Reshaping a minibinder against a Bacillota AAA family ATPase

The target was an AAA family ATPase from Bacillota, and the sequence used may represent just one domain of the protein.

Target sequence: MIFISGIHSVGKSYFCEQVKSKLGLNAYSASTLISELKHELFKKDKLIADIDGNQGYLLAAVKKLDDIENNYLLDGHLCLLNAQGNVQRISLQTFIDLKPQGILLLTEIPSVIAERRKIRDDIESDISQINIFQNEETAYAEEVSRLLGIPLYISKGADDIDKALKFIDSFAKN

The binding site lay mainly along the target's last helix and the tail beyond it, together with a neighbouring strand and loop. It mixed charged side chains, especially lysines, with nonpolar surface and accessible backbone groups. The starting design was a 72-residue minibinder that met this site with an N-terminal loop and two helices.

Starting sequence: SYFDPANWTDAEVKDMVKILADALGAMERRVAAEGSESEQRRRTRERVRRNLAKVEAEYRRRMLASGTPPDQ

A model of the two together, with the target as the first chain:
């Protein structure tokens, strides 16, 4: 799979819809895969005691998905904002275990992100903190790409969407 | 296929040469470092190589059509 990431309100949902519309590739949310697997196991009254947190559920769901899908996007996090307001990196072990074939990081002008958050969610945002978050995502994406030896593309806003689609398509089909 | 360089702008063709060359370089370095590669990764790397060759050929065709020698 190709791992896709980006800050909240960067436009990931719109991009994933463009990939599905133009390339016929499905995108799966890591959080949705986790919650659906947890709900499925609860419904069967068979919680797996040996699954260690959300990472264990994600890996189990991805293994199932890899058996039935040749090419897809996995929408997840490179970084999260912790309760103290500090940027936290997702563990490198998560990416070692997921074994992505490439990384796509969506970025956008911080003021555009802040405006989207205000219009859509009525959230006031610190533009400086958005910039810090995207810089940390970029630095970590570059580090993960280097350590795993996988391709990376960093998309810079809506003007780059066609190049990001061409990057995805270069992997996707024979 | 959506991947058809003949329908792209000149800027897109130029940019995609670099993007795919960088991607292929990363894949080739991984194979060299690990000494092996899964069948799925091999097919993906070969696909990226073929697509890079298509974009490079289109880039050269446009450079020749404009009277500018290809930068080789």
């Amino acid at each position: 799979m190709i791992f896709i990431s980006g800050i909240h309100s960067v436009g990931k949902s719109y991009f994933c819809e463009q990939v599905k519309s133009k390339l016929g590739l499905n995108a799966y949310s890591a959080s949705t895969l986790i919650s659906e697997l947890k709900h499925e196991l609860f419904k069967k009254d068979k919680l797996i005691a040996d699954i260690d947190g959300n990472q264990g559920y994600l890996l189990a769901a991805v293994k199932k998905l890899d058996d039935i899908e040749n090419n897809y996007l996995l929408d997840g996090h490179l970084c999260l904002l912790n309760a103290q307001g500090n940027v936290q990196r997702i563990s490198l072990q998560t990416f070692i275990d997921l074994k992505p074939q490439g990384i796509l990081l969506l970025t956008e002008i911080p003021s555009v992100i802040a405006e989207r958050r205000k219009i859509r969610d009525d959230i006031e945002s610190d533009i400086s903190q958005i910039n810090i978050f995207q810089n940390e995502e970029t630095a970590y994406a570059e580090e993960v790409s280097r350590l795993l030896g996988i391709p990376l593309y960093i998309s810079k806003g809506a003007d780059d969407i066609d190049k990001a689609l061409k990057f995805i398509d270069s992997f996707a089909k024979n | 296929s959506y991947f058809d360089p003949a329908n792209w702008t000149d800027a897109e063709v130029k940019d995609m040469v670099k993007i795919l060359a960088d991607a292929l370089g990363a894949m080739e370095r991984r194979v060299a470092a690990e000494g092996s590669e899964s069948e799925q990764r091999r097919r993906t790397r070969e696909r990226v190589r073929r697509n890079l060759a298509k974009v490079e050929a289109e880039y050269r065709r446009r450079m020749l059509a404009s009277g500018t020698p290809p930068d080789q």

All structures and changes in binding described here were computed, and none was checked by experiment. In each round, a script mutated the best design so far, called the template, and the variant was compared with it. Mutations always refer to the binder.

Round 1. The combination p.Met16Tyr/p.Arg47His/p.Asn51Leu was predicted to diminish binding greatly. In the template, Met16 on the first helix lay against target Lys163 and Lys166, while Arg47 and Asn51 on the second hydrogen-bonded to the backbone of target Phe171 and Ser170, respectively. A leucine side chain cannot form such a bond, but the variant could not be placed reliably on the target, and no single mutation could be blamed.

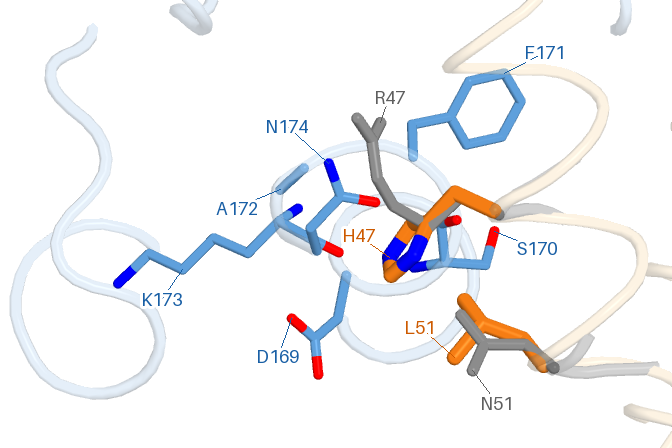
Mutations p.Arg47His/p.Asn51Leu are overlaid on the earlier pose beside target Ser170, Phe171 and Lys173, with old side chains gray, new ones orange and target residues blue. The close-ups each come from a single predicted structure, whose polar contacts are dashed; a bond that most other predictions lack is treated as absent in the text.

Round 2. With p.Tyr2Phe/p.Leu24Val/p.Glu46Leu, the modelled interface improved. Tyr2 in the binder's loop had touched target Lys22, Leu23, Leu165 and Lys166. Phenylalanine, which lacks the hydroxyl, kept Lys22 and Leu23 and traded the others for Asp169. Binder positions 24 and 46 had no consistent contact before or after, although they could have acted through the fold, so the credit could not be divided. All three mutations entered the template.

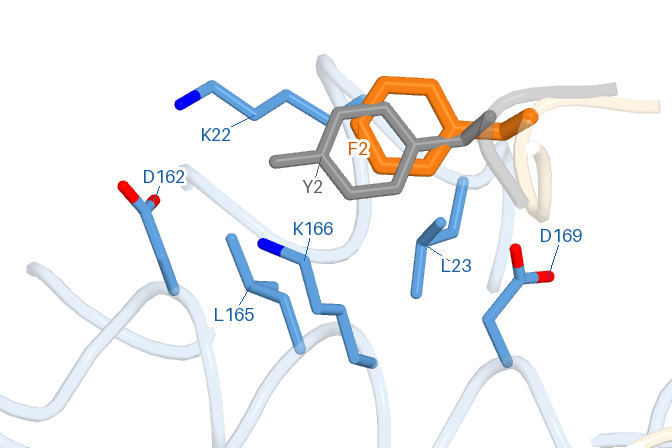
The p.Tyr2Phe site is shown with target Lys22, Leu23, Leu165, Lys166 and Asp169.

Round 3. The pair p.Phe3Glu/p.Thr44Ala was far inferior by the score. Binder Phe3 had rested on target Asp169 and Ser170, and binder Thr44 had hydrogen-bonded to target Gln101 while touching Phe171. No dependable binding arrangement emerged. Putting a negative charge near Asp169 and removing the threonine hydroxyl were both plausible causes.

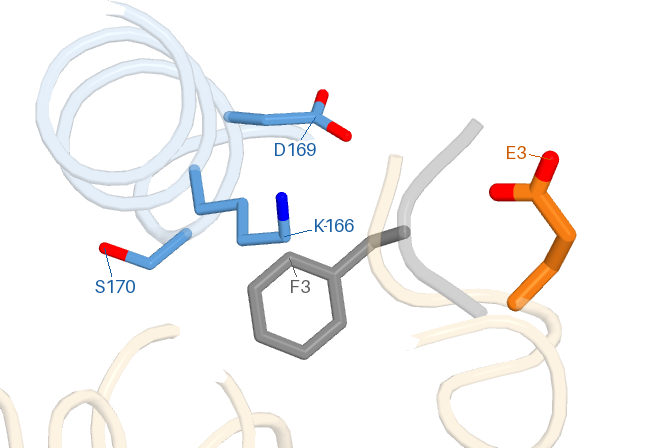
Mutation p.Phe3Glu is superimposed on the earlier pose near target Lys166, Asp169 and Ser170.

Round 4. On its own, p.Trp8Asp was expected to reduce affinity sharply. Trp8 in the binder's loop had lain against target Lys166, and without it the binder's placement became uncertain. Although aspartate can pair with lysine, the result suggested that a broad ring mattered more here, perhaps by covering the lysine's hydrocarbon stem or supporting the loop.

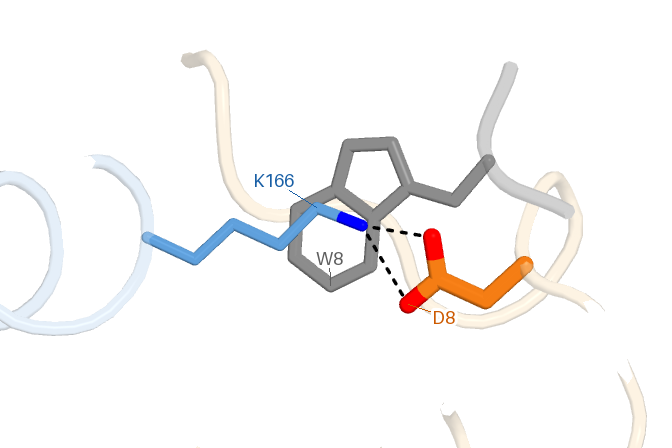
The p.Trp8Asp site appears next to target Lys166.

Round 5. The charge reversal p.Arg47Glu was predicted to be harmful. Arginine had touched target Lys173 and donated a hydrogen bond to the backbone of Phe171. Glutamate touched target Ala172 and Lys173 but lost that bond, since a carboxylate cannot donate to a carbonyl. No salt bridge to Lys173 formed in compensation.

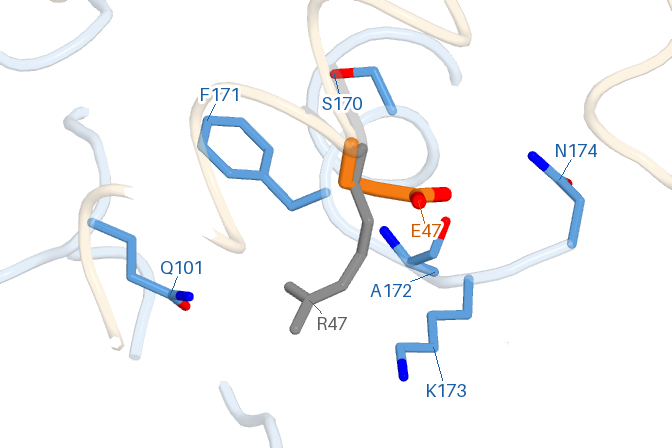
Target Phe171, Ala172 and Lys173 are among the residues drawn around p.Arg47Glu.

Round 6. After p.Phe2Gln/p.Asp15Tyr/p.Ile19Glu, the modelled interface deteriorated severely. Binder Phe2 had contacted target Lys22, Leu23 and Asp169. On the first helix, Asp15 had formed a salt bridge with target Lys163, and Ile19 had nestled against target Tyr153 and Lys163. The variant gave up nonpolar side chains and a charge pair together, and without a trustworthy pose their effects could not be traced.

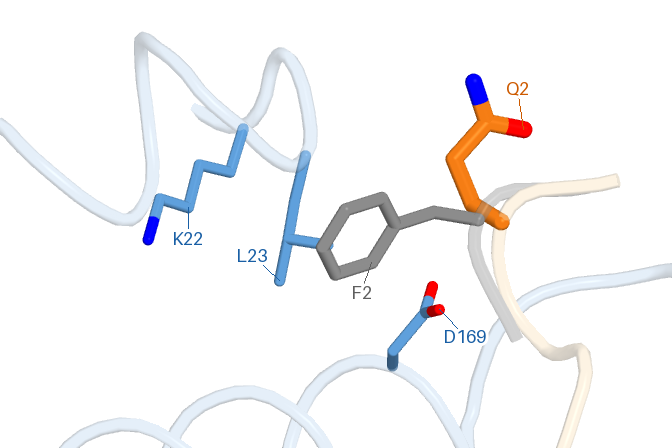
Mutation p.Phe2Gln is laid over the earlier pose with target Lys22, Leu23 and Asp169.

Round 7. The conservative mutation p.Lys54Arg was predicted to boost binding. Lysine at this second-helix position had made no lasting contact, whereas arginine just grazed the target's terminal Asn174. Its longer reach may have helped, though so faint a contact did not fully explain the gain. Arg54 was carried forward.

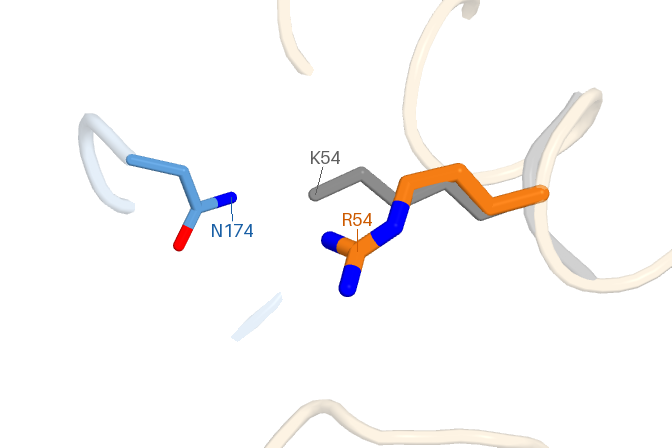
The p.Lys54Arg site is drawn with target Asn174.

Round 8. Together, p.Asp15Gln/p.Ala26Lys/p.Gln40Gly were expected to reduce affinity greatly. Binder Asp15 had paired with target Lys163, while Ala26 had only brushed target Gly149 and Ile150, as Gln40 had target Gln101. The new complex could not be modelled with confidence. A lost charge pair, a long charged side chain beside the target's loop and a helix-weakening glycine could each have contributed.

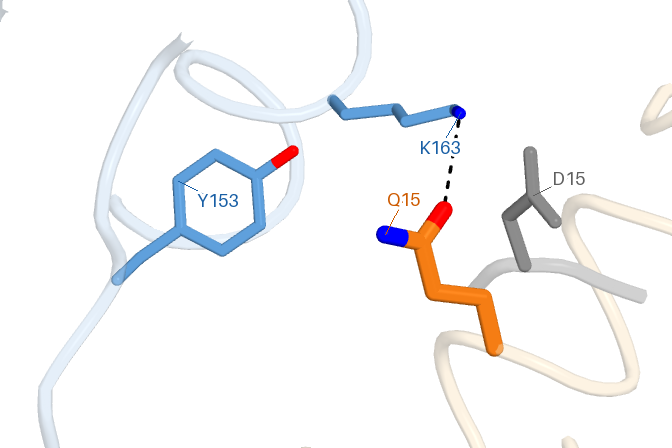
Target Tyr153 and Lys163 are shown alongside p.Asp15Gln.

Round 9. The variant p.Asp15Glu/p.Met16Trp/p.Val48Gln was markedly inferior by the score. Glutamate preserved the charge facing target Lys163 but lengthened the side chain. Tryptophan added bulk where methionine had fitted against target Lys163 and Lys166, and glutamine put a polar group where valine had met target Phe171. Any of these might have spoiled the fit, and no reliable pose was available to distinguish them.

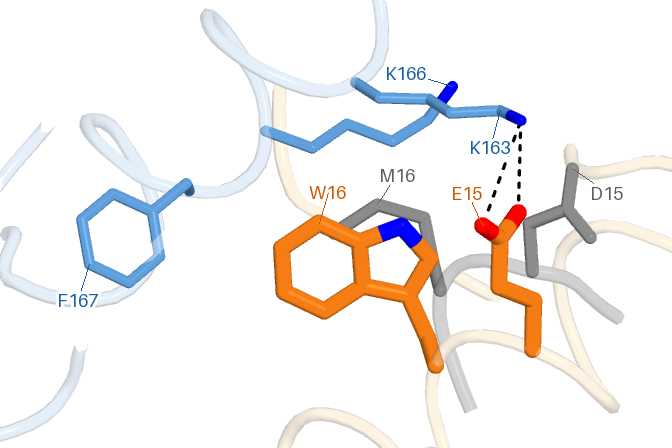
Mutations p.Asp15Glu/p.Met16Trp appear with target Lys163, Lys166 and Phe167.

Round 10. Enlarging a loop residue through p.Phe3Trp was predicted to be very harmful. Phe3 had sat against target Asp169 and Ser170, with a backbone hydrogen bond to Asp169, and the tryptophan variant found no convincing position on the target. Aromatic character alone was apparently insufficient, and the size or shape of the phenyl ring probably mattered.

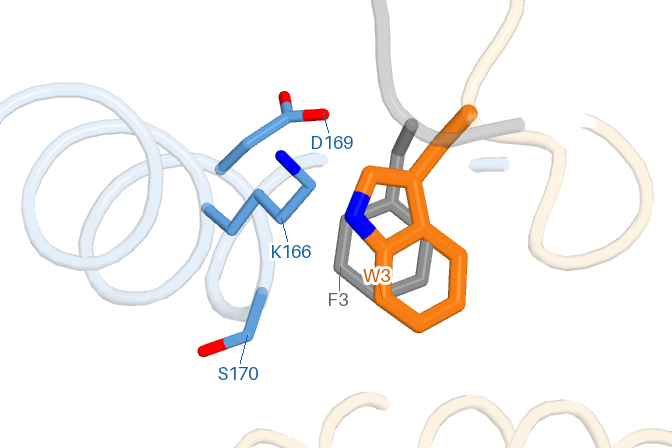
The p.Phe3Trp site is viewed with target Lys166, Asp169 and Ser170.

Round 11. The truncation p.Arg49Ala was predicted to be harmless, leaving the design about level with the template. Neither side chain engaged the target consistently from this second-helix position, which probably explained the indifference. With nothing gained, the template kept Arg49.

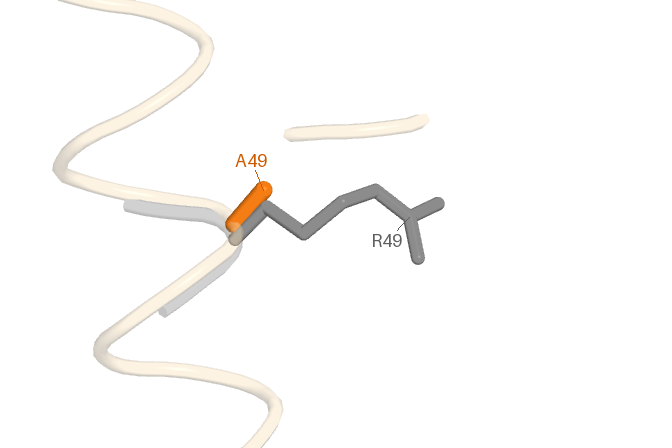
Mutation p.Arg49Ala is shown with no target residue close enough to draw.

Round 12. Introducing p.Leu20Gln was predicted to diminish binding substantially. Leucine had pressed against target Ser170, and glutamine hydrogen-bonded to it instead. Elsewhere, binder Phe3 gained contact with target Lys166, while binder Asn51 lost a hydrogen bond to target Asn174. A polar amide must shed water to enter an interface, and the new bond may not have repaid that cost or replaced leucine's packing.

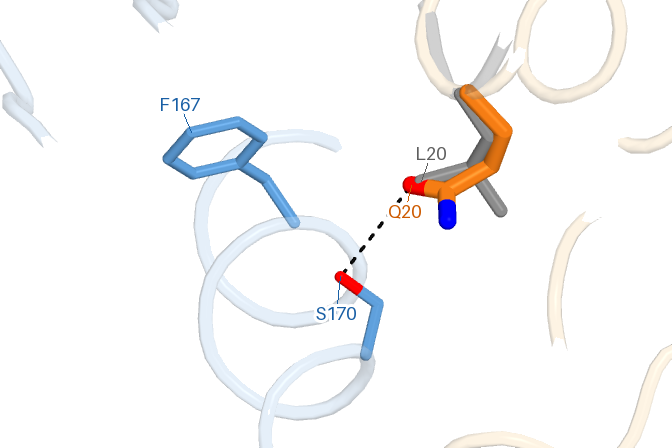
Target Phe167 and Ser170 are drawn beside p.Leu20Gln.

Round 13. With p.Ile19Ala, the modelled interface deteriorated badly. Isoleucine had reached both Tyr153 and Lys163 on the target, but alanine retained only Tyr153. New contacts appeared between binder Glu12 and target Lys163, and from binder Met16 and Leu20 to target Phe167. These adjustments seemingly could not substitute for a branched nonpolar side chain filling the space between the target's strand and helix.

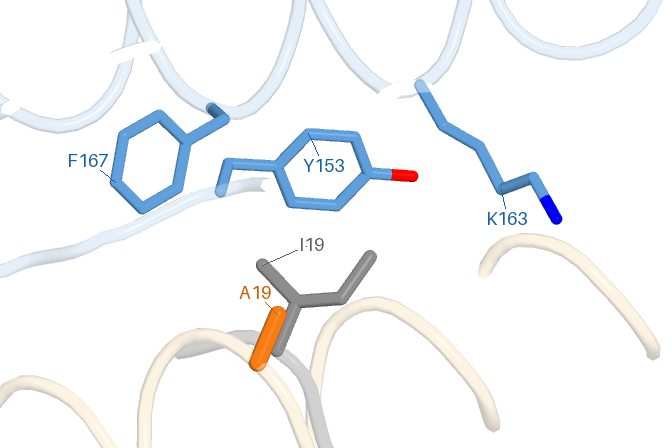
The p.Ile19Ala site is shown with target Tyr153, Lys163 and Phe167.

Round 14. The mutation p.Arg30Leu was expected to reduce affinity steeply. Both side chains lay against target Leu148 and Gly149, but only arginine hydrogen-bonded to the Leu148 backbone. Because the packing partners were unchanged, the loss of that bond, perhaps along with the positive charge, was the likeliest explanation.

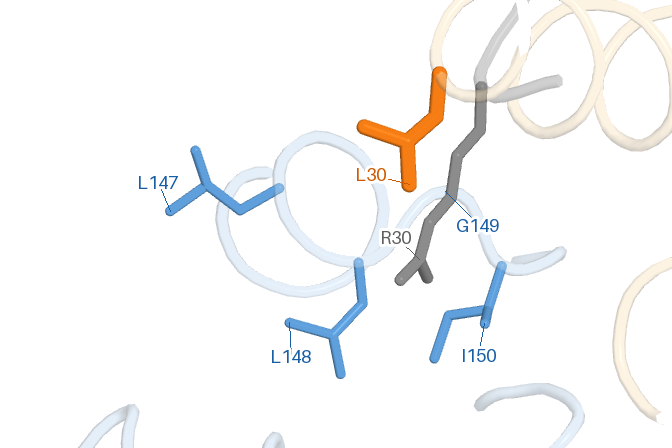
Mutation p.Arg30Leu appears near target Leu147, Leu148, Gly149 and Ile150.

Round 15. A design carrying p.Phe2His was superior by the score. In the current template's model, Phe2 touched target Lys22, Leu23, Leu165, Lys166 and Asp169. Histidine kept only Leu23 and Asp169 but added a hydrogen bond to the latter, while binder Asn51 lost its bond to target Asn174. A ring able to bond to the aspartate apparently suited this spot better than wider packing did. His2 joined the template.

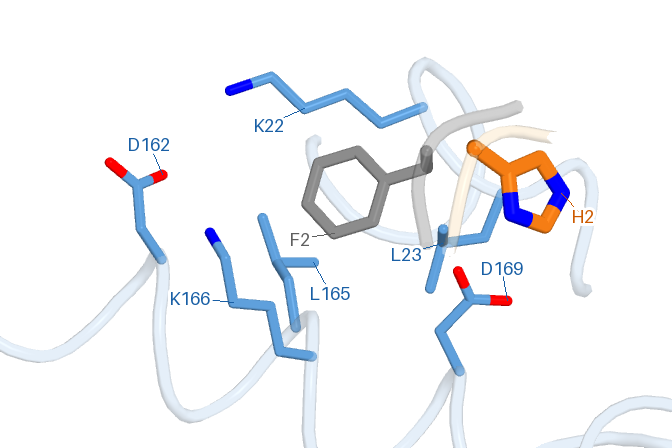
Target Lys22, Leu23, Leu165, Lys166 and Asp169 are shown around p.Phe2His.

Round 16. The substitution p.Arg47Tyr was predicted to be strongly harmful. Arg47 touched only target Lys173 in this template, whereas tyrosine spread across Ser170, Phe171, Ala172 and Lys173 and hydrogen-bonded to the Ala172 backbone. However, binder Ile19 lost contact with target Lys163, and binder Asn51 no longer packed against target Ser170. The ring may have shifted the binder at the expense of its overall fit, since the local contacts did not explain the decline.

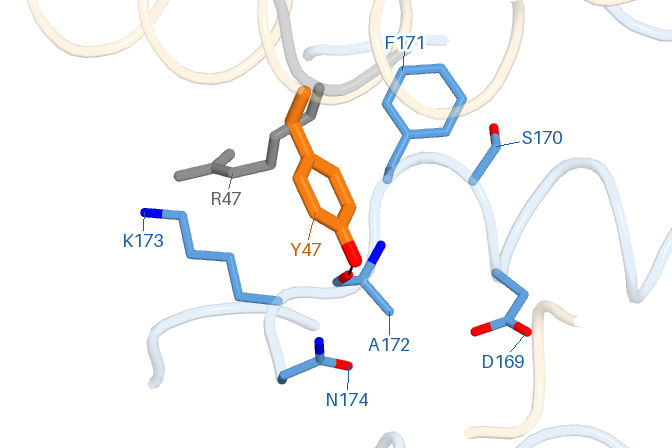
The p.Arg47Tyr site is drawn with the target stretch from Asp169 to Asn174.

Round 17. Combining p.His2Tyr/p.Glu12Tyr/p.Met16Tyr was predicted to diminish binding drastically. Tyrosines replaced the histidine bonded to target Asp169, the glutamate salt-bridged to target Lys166, and the methionine lying against Lys163 and Lys166. Binder Glu12 had also been near the like-charged target Asp162, but any relief of that repulsion did not rescue the variant. Its position on the target was unresolved, as was each mutation's share of the damage.

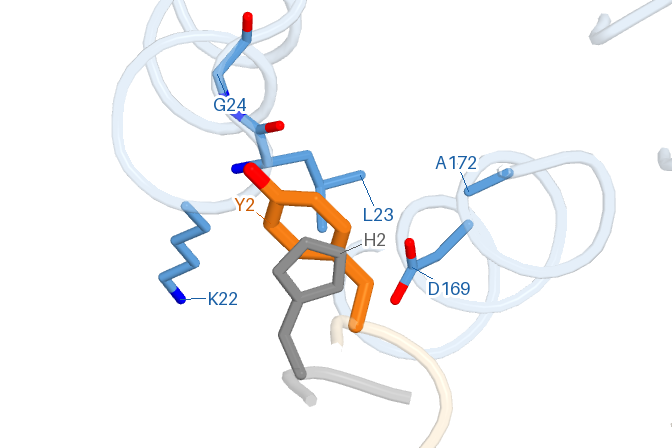
Mutation p.His2Tyr is overlaid on the earlier pose near target Lys22, Leu23 and Asp169.

Round 18. The pair p.Ala26Val/p.Asn51Lys was expected to enhance affinity. Valine settled against target Gly149 and Ile150, which alanine had scarcely reached. Lys51 still lay against target Ser170 but exchanged asparagine's hydrogen bond to that residue's backbone for bonds to the backbone of Ala172 and Asn174. Fuller nonpolar packing and a longer donor reaching the tail were both plausible benefits, though neither was tested alone. Both mutations were kept.

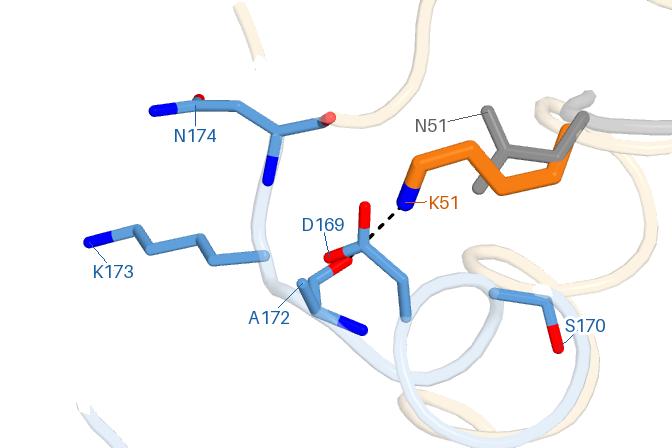
Target Ser170, Ala172 and Asn174 are among the residues shown with p.Asn51Lys.

The best design overall came from round 18 and carried p.Tyr2His/p.Leu24Val/p.Ala26Val/p.Glu46Leu/p.Asn51Lys/p.Lys54Arg relative to the start. It was far superior to the starting design by the score, and its interface was predicted with confidence.

Final sequence: SHFDPANWTDAEVKDMVKILADAVGVMERRVAAEGSESEQRRRTRLRVRRKLARVEAEYRRRMLASGTPPDQ

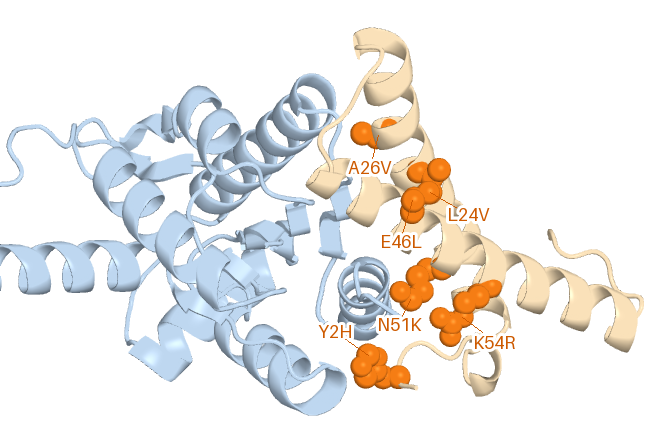
The whole final complex shows the target in pale blue and the binder in pale orange, with side chains that differ from the start as orange spheres.

Taken together, the predictions favored closely fitted nonpolar side chains along the target's last helix and adjacent strand. Single mutations gave the clearest support to binder Phe3 against target Asp169 and Ser170, Trp8 against Lys166, Ile19 against Tyr153, and Leu20 against Ser170. The final model also placed binder Met16 against the target's helical lysines, Val26 against its Gly149 and Ile150, and Thr44 and Val48 against its Phe171. The binder's acidic Glu12 and Asp15 paired with target Lys166 and Lys163. These further positions were changed only in combinations, so their individual needs remained less certain.

Around that centre, the predictions favored hydrogen-bond donors on the binder: histidine at position 2 for target Asp169, arginine at 30 for the Leu148 backbone, and long basic side chains at 47, 54 and, more tentatively, 51 towards the target's tail. They argued against shrinking binder Ile19, making Trp8 or Leu20 polar, enlarging Phe3, removing the donor at position 30, or placing glutamate or tyrosine at 47. An added contact or hydrogen bond was no guarantee of better predicted binding, particularly when it came at the cost of central packing.